# Designing a nanobody against a Chloroflexota glutaredoxin domain

The target is a glutaredoxin domain-containing protein from Chloroflexota, or possibly one domain of it: MPNTEQPPADGVAIVYTHPTCGYCVLLKEDLSKDQIEYREIDVSKEPEKWSEVERLSGGDKITPVMVTATGEVEIGYKGIGCNYG

The starting binder is a 126-residue nanobody: QVQLQESGGGLVAAGGSLRLSCAASGNIDNLLAMGWYRQAPGKERELVASIYRNGRTDYADSVKGRFTISRDNAKNTVYLAMASLKPEDTAVYYCAAEFARFDPYDPANAYKETYWGQGTQVTVSS

Here is the predicted structure of the unmutated complex.
Amino acid sequence: MPNTEQPPADGVAIVYTHPTCGYCVLLKEDLSKDQIEYREIDVSKEPEKWSEVERLSGGDKITPVMVTATGEVEIGYKGIGCNYG
Amino acid sequence: QVQLQESGGGLVAAGGSLRLSCAASGNIDNLLAMGWYRQAPGKERELVASIYRNGRTDYADSVKGRFTISRDNAKNTVYLAMASLKPEDTAVYYCAAEFARFDPYDPANAYKETYWGQGTQVTVSS
């Protein structure tokens, strides 16, 4: 089932992260290597953003979650993430 | 340690087919992806096809429509079905498996570790 969302208004990917999650580090490294611009939202600093993560992931408190510049939603890093639920 | 056992290479006429296999064994926890790279003499090793743990696949443009990667999760084995082979497909094909590893002193820090097979020669005669 494809996860899609309206593209971010400024064309910049959005990545929801948590500082205790190593998969977030791996995703950010890949994005930097590929020269993909993104805005990071650290859910440990903005806990209210967990509701958006849950909406995007279909109910899970999981990181990372990315909304790409084209509006695709990617849950986890290559399908694996950290669950905080 | 992880060990990768490749099989299925050989000599084939142009237009022919081959199927490569790669079985992973050892410490296979936290597998991210498995796939195939190839290297022709004098060229850089290049991605041919990969399959992620979540089933998503990537292919090099030069093989799209001709090669298919698949995985048997029970056997931790990936297969590369190669059809419509061309002389330009001639190369050593390497299985690769990529794992997430975590720093034992800081588990929030992660890195990727890649294991490689010994390589199997595919030669496509004109």
């Amino acid at each position: 089932m494809p996860n899609t969302e309206q593209p971010p208004a400024d064309g910049v990917a959005i990545v929801y992260t948590h500082p205790t999650c190593g998969y977030c580090v791996l995703l950010k490294e890949d994005l930097s290597k590929d020269q993909i611009e993104y805005r990071e939202i650290d859910v440990s600093k903005e806990p209210e953003k967990w509701s958006e993560v849950e909406r995007l992931s279909g109910g899970d408190k999981i990181t990372p979650v990315m909304v790409t510049a084209t509006g695709e939603v990617e849950i986890g890093y290559k399908g694996i993430g950290c669950n905080y639920g | 340690q992880v060990q990768l056992q490749e099989s299925g290479g050989g000599l084939v006429a142009a237009g022919g087919s081959l199927r490569l296999s790669c079985a992973a064994s050892g410490n296979i926890d936290n597998l991210l992806a498995m796939g195939w790279y190839r290297q022709a003499p004098g060229k850089e090793r290049e991605l041919v096809a990969s399959i992620y743990r979540n089933g998503r696949t990537d292919y090099a443009d030069s093989v799209k429509g001709r090669f298919t990667i698949s995985r048997d999760n029970a056997k931790n084995t990936v297969y590369l079905a190669m059809a419509s082979l061309k002389p330009e497909d001639t190369a050593v094909y390497y299985c690769a498996a990529e794992f997430a590893r975590f720093d034992p002193y800081d588990p929030a820090n992660a890195y990727k570790e890649t294991y490689w097979g010994q390589g199997t020669q595919v030669t496509v005669s004109s």

The site combines a helical stretch of the target, including Gly22, Tyr23, Val25, Leu26 and Asp30, with loops carrying Pro19 to Cys21 and Tyr77 to Cys82. The nanobody's third binding loop, CDR3, lies against the helix and reaches target Tyr77 and Lys78, while CDR1 and CDR2 meet the loop around Lys78. Numbering runs sequentially along each chain and follows no antibody scheme. All structures here are computed, so every effect on binding is a prediction.

Each variant is made from the incumbent, the best design so far, and compared with it.

1. Under p.Arg56Lys, the predicted interface becomes neither stronger nor weaker. The CDR2 arginine only grazes target Glu74, and lysine keeps the charge but makes no lasting contact, suggesting that little rests on this position. The starting design remains the incumbent.

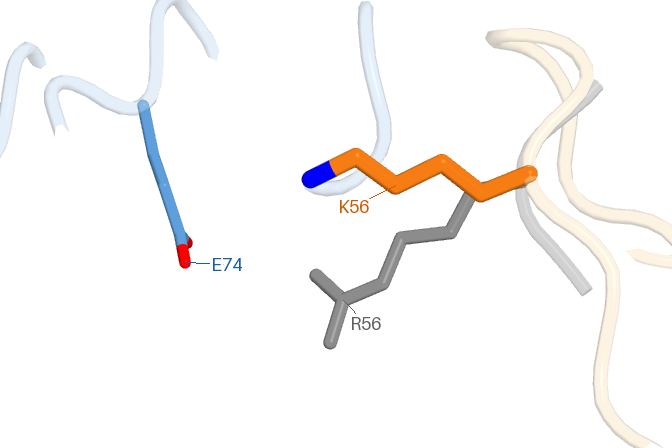
Binder p.Arg56Lys beside target Glu74, with the old side chain in gray, the new one in orange and target residues in blue. Dashes in these pictures mark polar contacts in a single prediction; a bond that most other predictions lack is treated as absent in the text.

2. For p.Ala108Tyr, predicted binding is lower. Both CDR3 residues rest against target Thr20, but with tyrosine, binder Phe102 loses target Gly22 and binder Asn54 loses target Lys78. The large ring may nudge the nanobody out of position, and it is not kept.

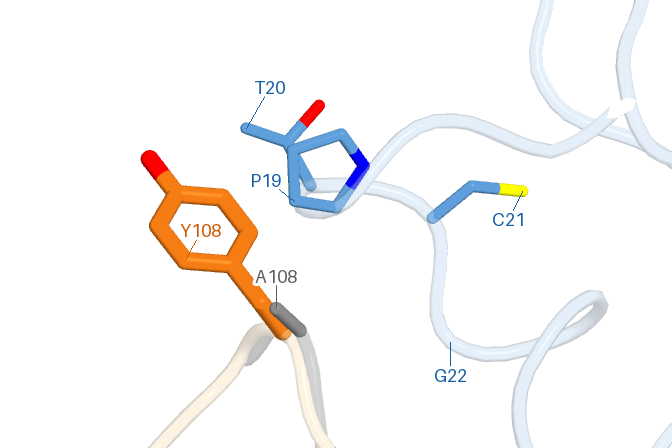
Binder p.Ala108Tyr with target Pro19, Thr20, Cys21 and Gly22.

3. Once p.Glu98Asp and p.Lys112Trp are introduced, the modelled interaction weakens sharply. In the incumbent's CDR3, Glu98 forms a salt bridge with target Lys78, while Lys112 lies against target Leu26, pairs with Asp30 and hydrogen-bonds to Tyr77. The variant cannot be placed reliably on the target. Aspartate's shorter reach or tryptophan's uncharged bulk could be responsible, and both are discarded.

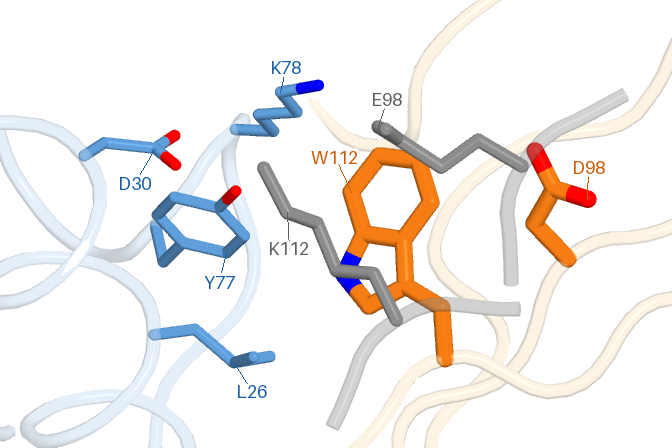
Binder p.Glu98Asp and p.Lys112Trp with target Leu26, Asp30, Tyr77 and Lys78.

4. Against the target, p.Tyr111Thr makes for an essentially unchanged binder in the prediction. Either CDR3 side chain merely brushes target Leu26, so the ring seems dispensable, although binder Asn54 loses its contact with target Lys78. The incumbent keeps Tyr111.

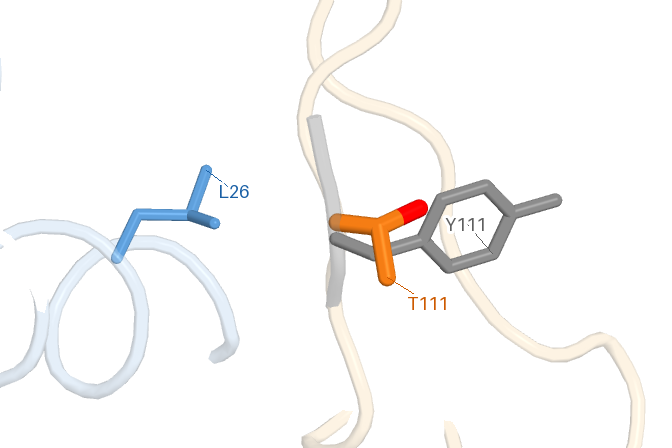
Binder p.Tyr111Thr beside target Leu26.

5. Under p.Phe102Thr, the interface is expected to become weaker. The CDR3 phenylalanine covers target Gly22 and Tyr23, whereas the small, polar threonine hardly reaches Tyr23. New contacts from binder Leu32 to target Ile80 and binder Arg53 to target Gly79 apparently cannot replace the ring, so Phe102 stays.

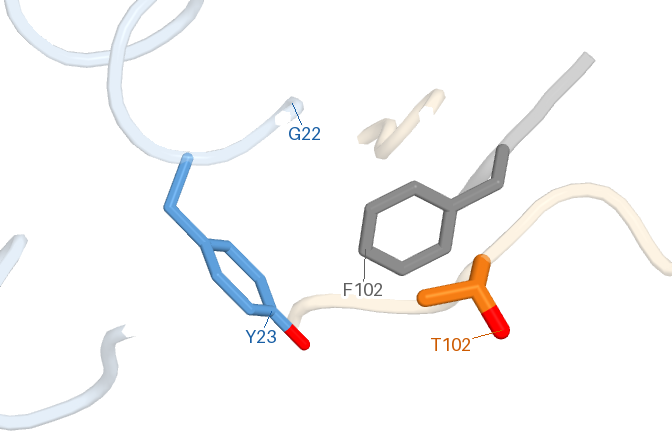
Binder p.Phe102Thr with target Gly22 and Tyr23.

6. For p.Arg53Leu with p.Ala110Gln, computed binding is much lower. Binder Arg53 had leaned on target Ile80, and binder Ala110 on target Gly22 and Leu26, but the variant has no dependable binding arrangement. Glutamine may be too long to fit against the helix, though its effect cannot be separated from the leucine's. Neither is retained.

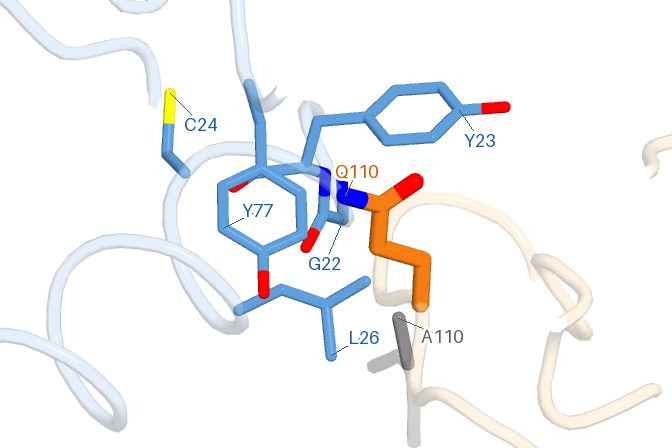
Binder p.Ala110Gln, laid onto the earlier design's pose, with target Gly22, Tyr23, Cys24, Leu26 and Tyr77.

7. Once p.Ala100Phe and p.Ala108Gly are introduced, the predicted interaction weakens greatly. The two CDR3 alanines had contacted target Tyr23 and Thr20, respectively, and the variant's placement is too uncertain to assign new contacts. A ring could crowd Tyr23, or glycine could loosen the binder's loop. The incumbent stands.

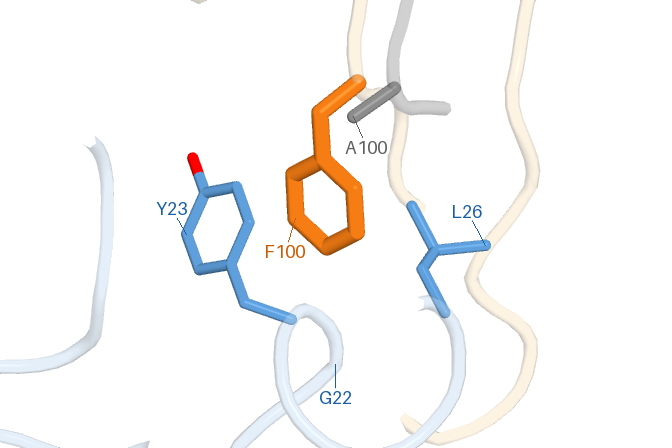
Binder p.Ala100Phe with target Gly22, Tyr23 and Leu26.

8. Against the target, p.Phe102Trp with p.Ala108Gly makes for a better predicted binder. Tryptophan keeps target Gly22 and Tyr23 and extends to Cys21 and Cys82. Glycine gives up target Thr20 and only skims Val25, while binder Pro107 takes over at Thr20. Binder Asn30 and Ala110 also gain packing against target Tyr23 and Val25, respectively. The broader ring and a resettled loop may both contribute, and the pair becomes the incumbent.

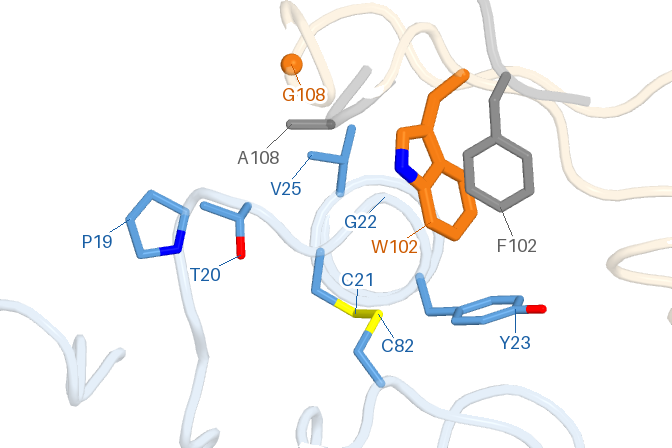
Binder p.Phe102Trp and p.Ala108Gly with target Thr20, Cys21, Gly22, Tyr23, Val25 and Cys82.

9. Under p.Ala110Ile, the modelled interface becomes weaker. Isoleucine touches the same target residues as alanine: Gly22, Val25 and Leu26. CDR2 gains hydrogen bonds to target Lys78, but binder Glu98 loses its salt bridge to that lysine, and binder Asn30 lets go of target Tyr23. The branched side chain may tilt the nanobody, and Ala110 is kept.

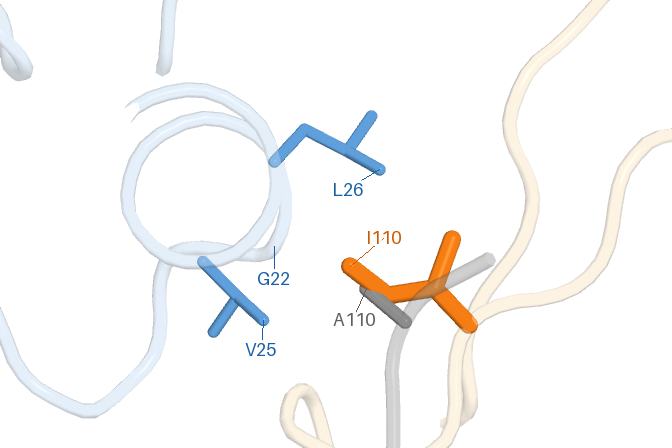
Binder p.Ala110Ile with target Gly22, Val25 and Leu26.

10. For p.Glu98Met with p.Tyr111Pro, predicted binding is far lower. Methionine removes the charge that paired with target Lys78, and proline constrains the CDR3 backbone where tyrosine had lightly touched target Leu26. No trustworthy complex emerges, and either change could be the cause. Both are dropped.

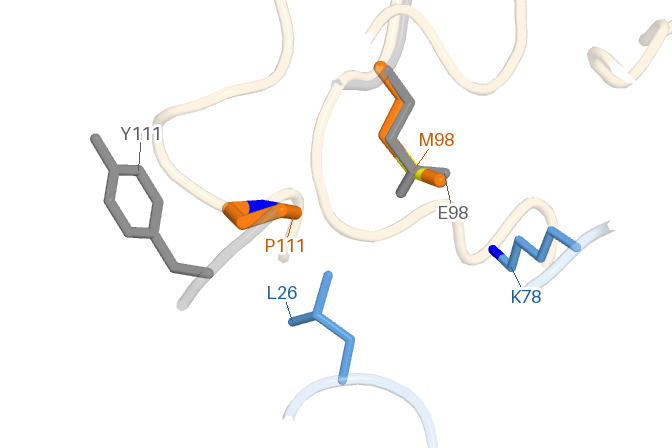
Binder p.Glu98Met and p.Tyr111Pro, laid onto the earlier design's pose, with target Leu26 and Lys78.

11. Once p.Tyr52Gln is introduced, the computed interaction strengthens. Glutamine sits against target Lys78 as tyrosine did, and nearby binder Asn54 gains a hydrogen bond from its backbone to that lysine's backbone. A slimmer, more flexible side chain probably lets CDR2 settle against the target loop. This variant becomes the incumbent.

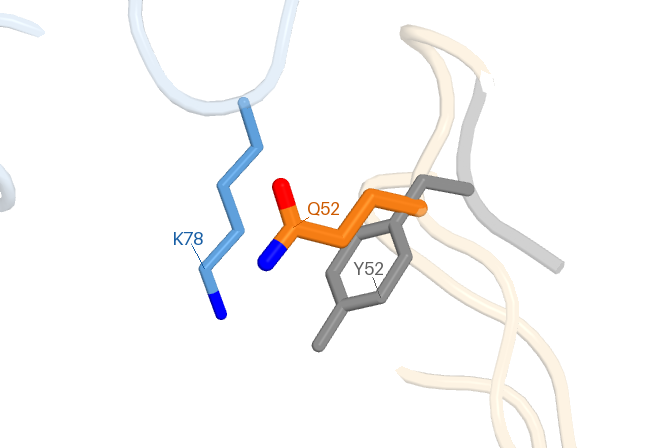
Binder p.Tyr52Gln beside target Lys78.

12. Against the target, p.Leu32Met with p.Asn54Glu is predicted to make a much worse binder. In CDR1, methionine retains target Tyr23 and Tyr77 and adds Ile80. In CDR2, glutamate keeps target Gly79 but loses both the packing and the backbone bond with Lys78, despite their opposite charges. That loss is a plausible cause, though neither substitution is tested alone. Neither is carried forward.

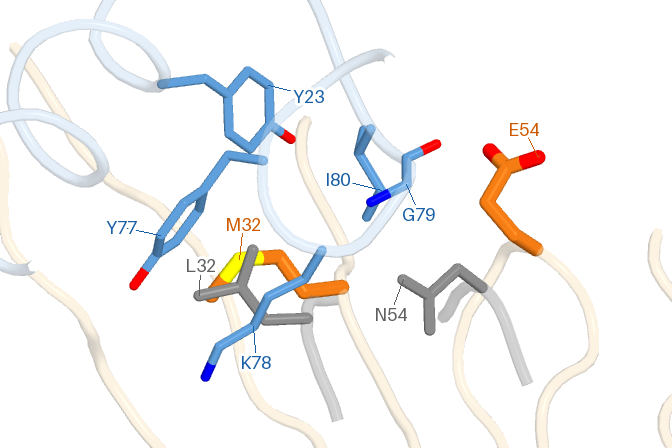
Binder p.Leu32Met and p.Asn54Glu with target Tyr23, Tyr77, Lys78, Gly79 and Ile80.

13. Under p.Asn54Tyr and p.Ala100Gly, the predicted interface becomes much weaker. Tyrosine lies against target Gly79 and Ile80, giving up the backbone bond to Lys78. Glycine loses alanine's contact with target Tyr23 and scarcely meets Leu26, while binder Trp102 slips off target Cys82. Both halves of the site appear to suffer, and the incumbent stays.

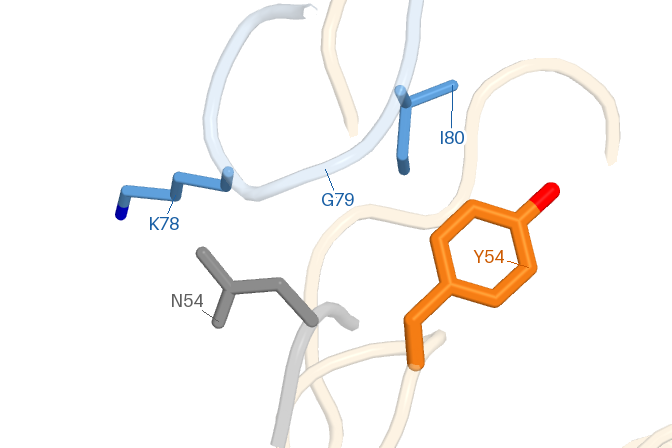
Binder p.Asn54Tyr with target Lys78, Gly79 and Ile80.

14. For p.Gly108Arg, modelled binding is far lower. Arginine, like glycine, only grazes target Val25, and binder Lys112 loses its hydrogen bond to target Tyr77. These contacts do not fully explain so large a drop, but the earlier tyrosine result also suggests that the loop needs a small residue here. Gly108 remains.

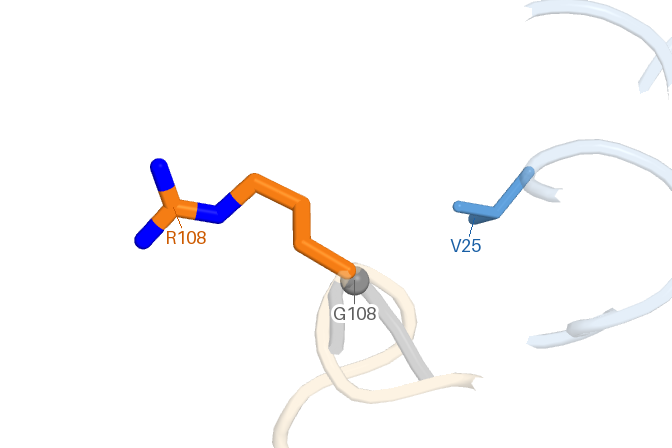
Binder p.Gly108Arg beside target Val25.

15. Once p.Leu31Ala and p.Arg53Gly are introduced, the interaction is predicted to strengthen. Binder position 31 stays in marginal contact with target Ile80. At 53, an arginine that by now only brushes the target loop gives way to a glycine that hydrogen-bonds to Lys78, backbone to backbone. Binder Asn30 moves from target Tyr23 to Ile80, while binder Leu32 and Trp102 pick up target Ile80 and Cys21, respectively. Less bulk may allow a closer fit, and both substitutions enter the incumbent.

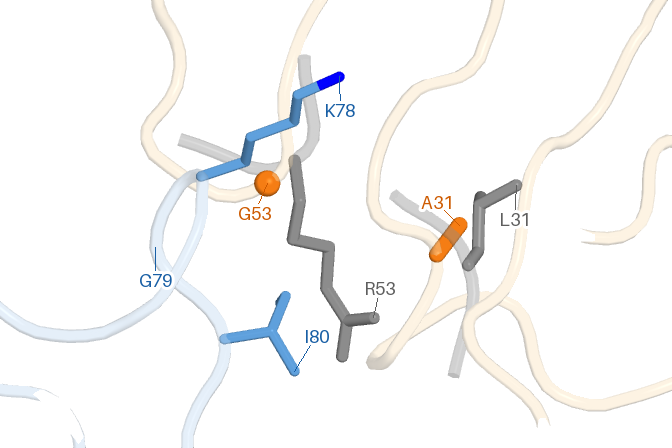
Binder p.Leu31Ala and p.Arg53Gly with target Lys78, Gly79 and Ile80.

16. Against the target, p.Gln52Tyr with p.Gly53Leu makes for a far worse predicted binder. Tyrosine still meets target Lys78 and leucine reaches Ile80, but binder positions 53 and 54 both lose their backbone bonds to Lys78. The added bulk probably holds the two loops apart, and the pair is discarded.

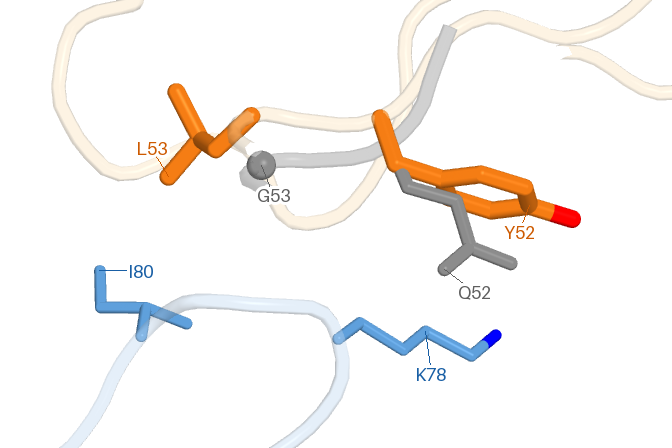
Binder p.Gln52Tyr and p.Gly53Leu with target Lys78 and Ile80.

The best design is variant 15, which carries p.Leu31Ala, p.Tyr52Gln, p.Arg53Gly, p.Phe102Trp and p.Ala108Gly. It is predicted to bind far better than the starting nanobody, and its interface is modelled with confidence.

Its sequence is: QVQLQESGGGLVAAGGSLRLSCAASGNIDNALAMGWYRQAPGKERELVASIQGNGRTDYADSVKGRFTISRDNAKNTVYLAMASLKPEDTAVYYCAAEFARWDPYDPGNAYKETYWGQGTQVTVSS

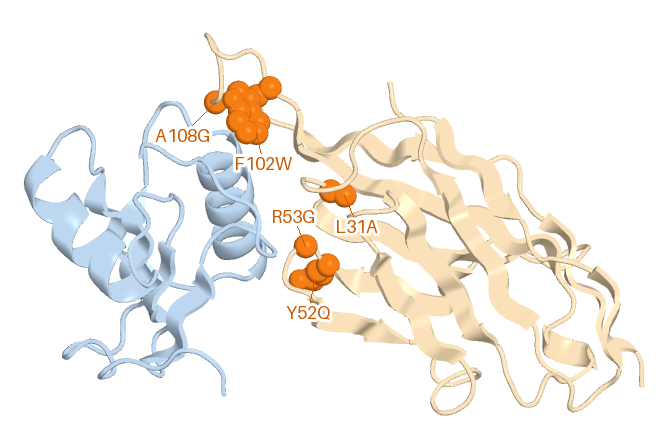
The final complex, with the target in pale blue, the binder in pale orange and side chains that differ from the start as orange spheres.

At the target's Lys78 loop, the predictions favor a compact CDR2 that can bond through its backbone. Binder Gln52 rests against Lys78, while Gly53 and Asn54 hydrogen-bond to its main chain. Binder Glu98 supplies the negative partner for that lysine, and Lys112 reaches target Leu26 and Tyr77. Both were replaced only in paired substitutions, so their individual importance is inferred.

Around the helix, the predictions favor one broad aromatic side chain among small ones. Binder Trp102 covers target Cys21, Gly22, Tyr23 and Cys82, with binder Ala100 and Ala110 fitting against the helix and Pro107 against target Thr20. The binder's hydrophobic Leu32 links the two halves of the site through target Tyr23, Tyr77 and Ile80.

The predictions argue against bulk at binder positions 108 and 110 and a small polar residue at 102. On the less direct evidence of paired substitutions, they also discourage enlarging 53, 54 or 100. An added side-chain contact is unlikely to help if it costs the salt bridge or the backbone bonds to target Lys78.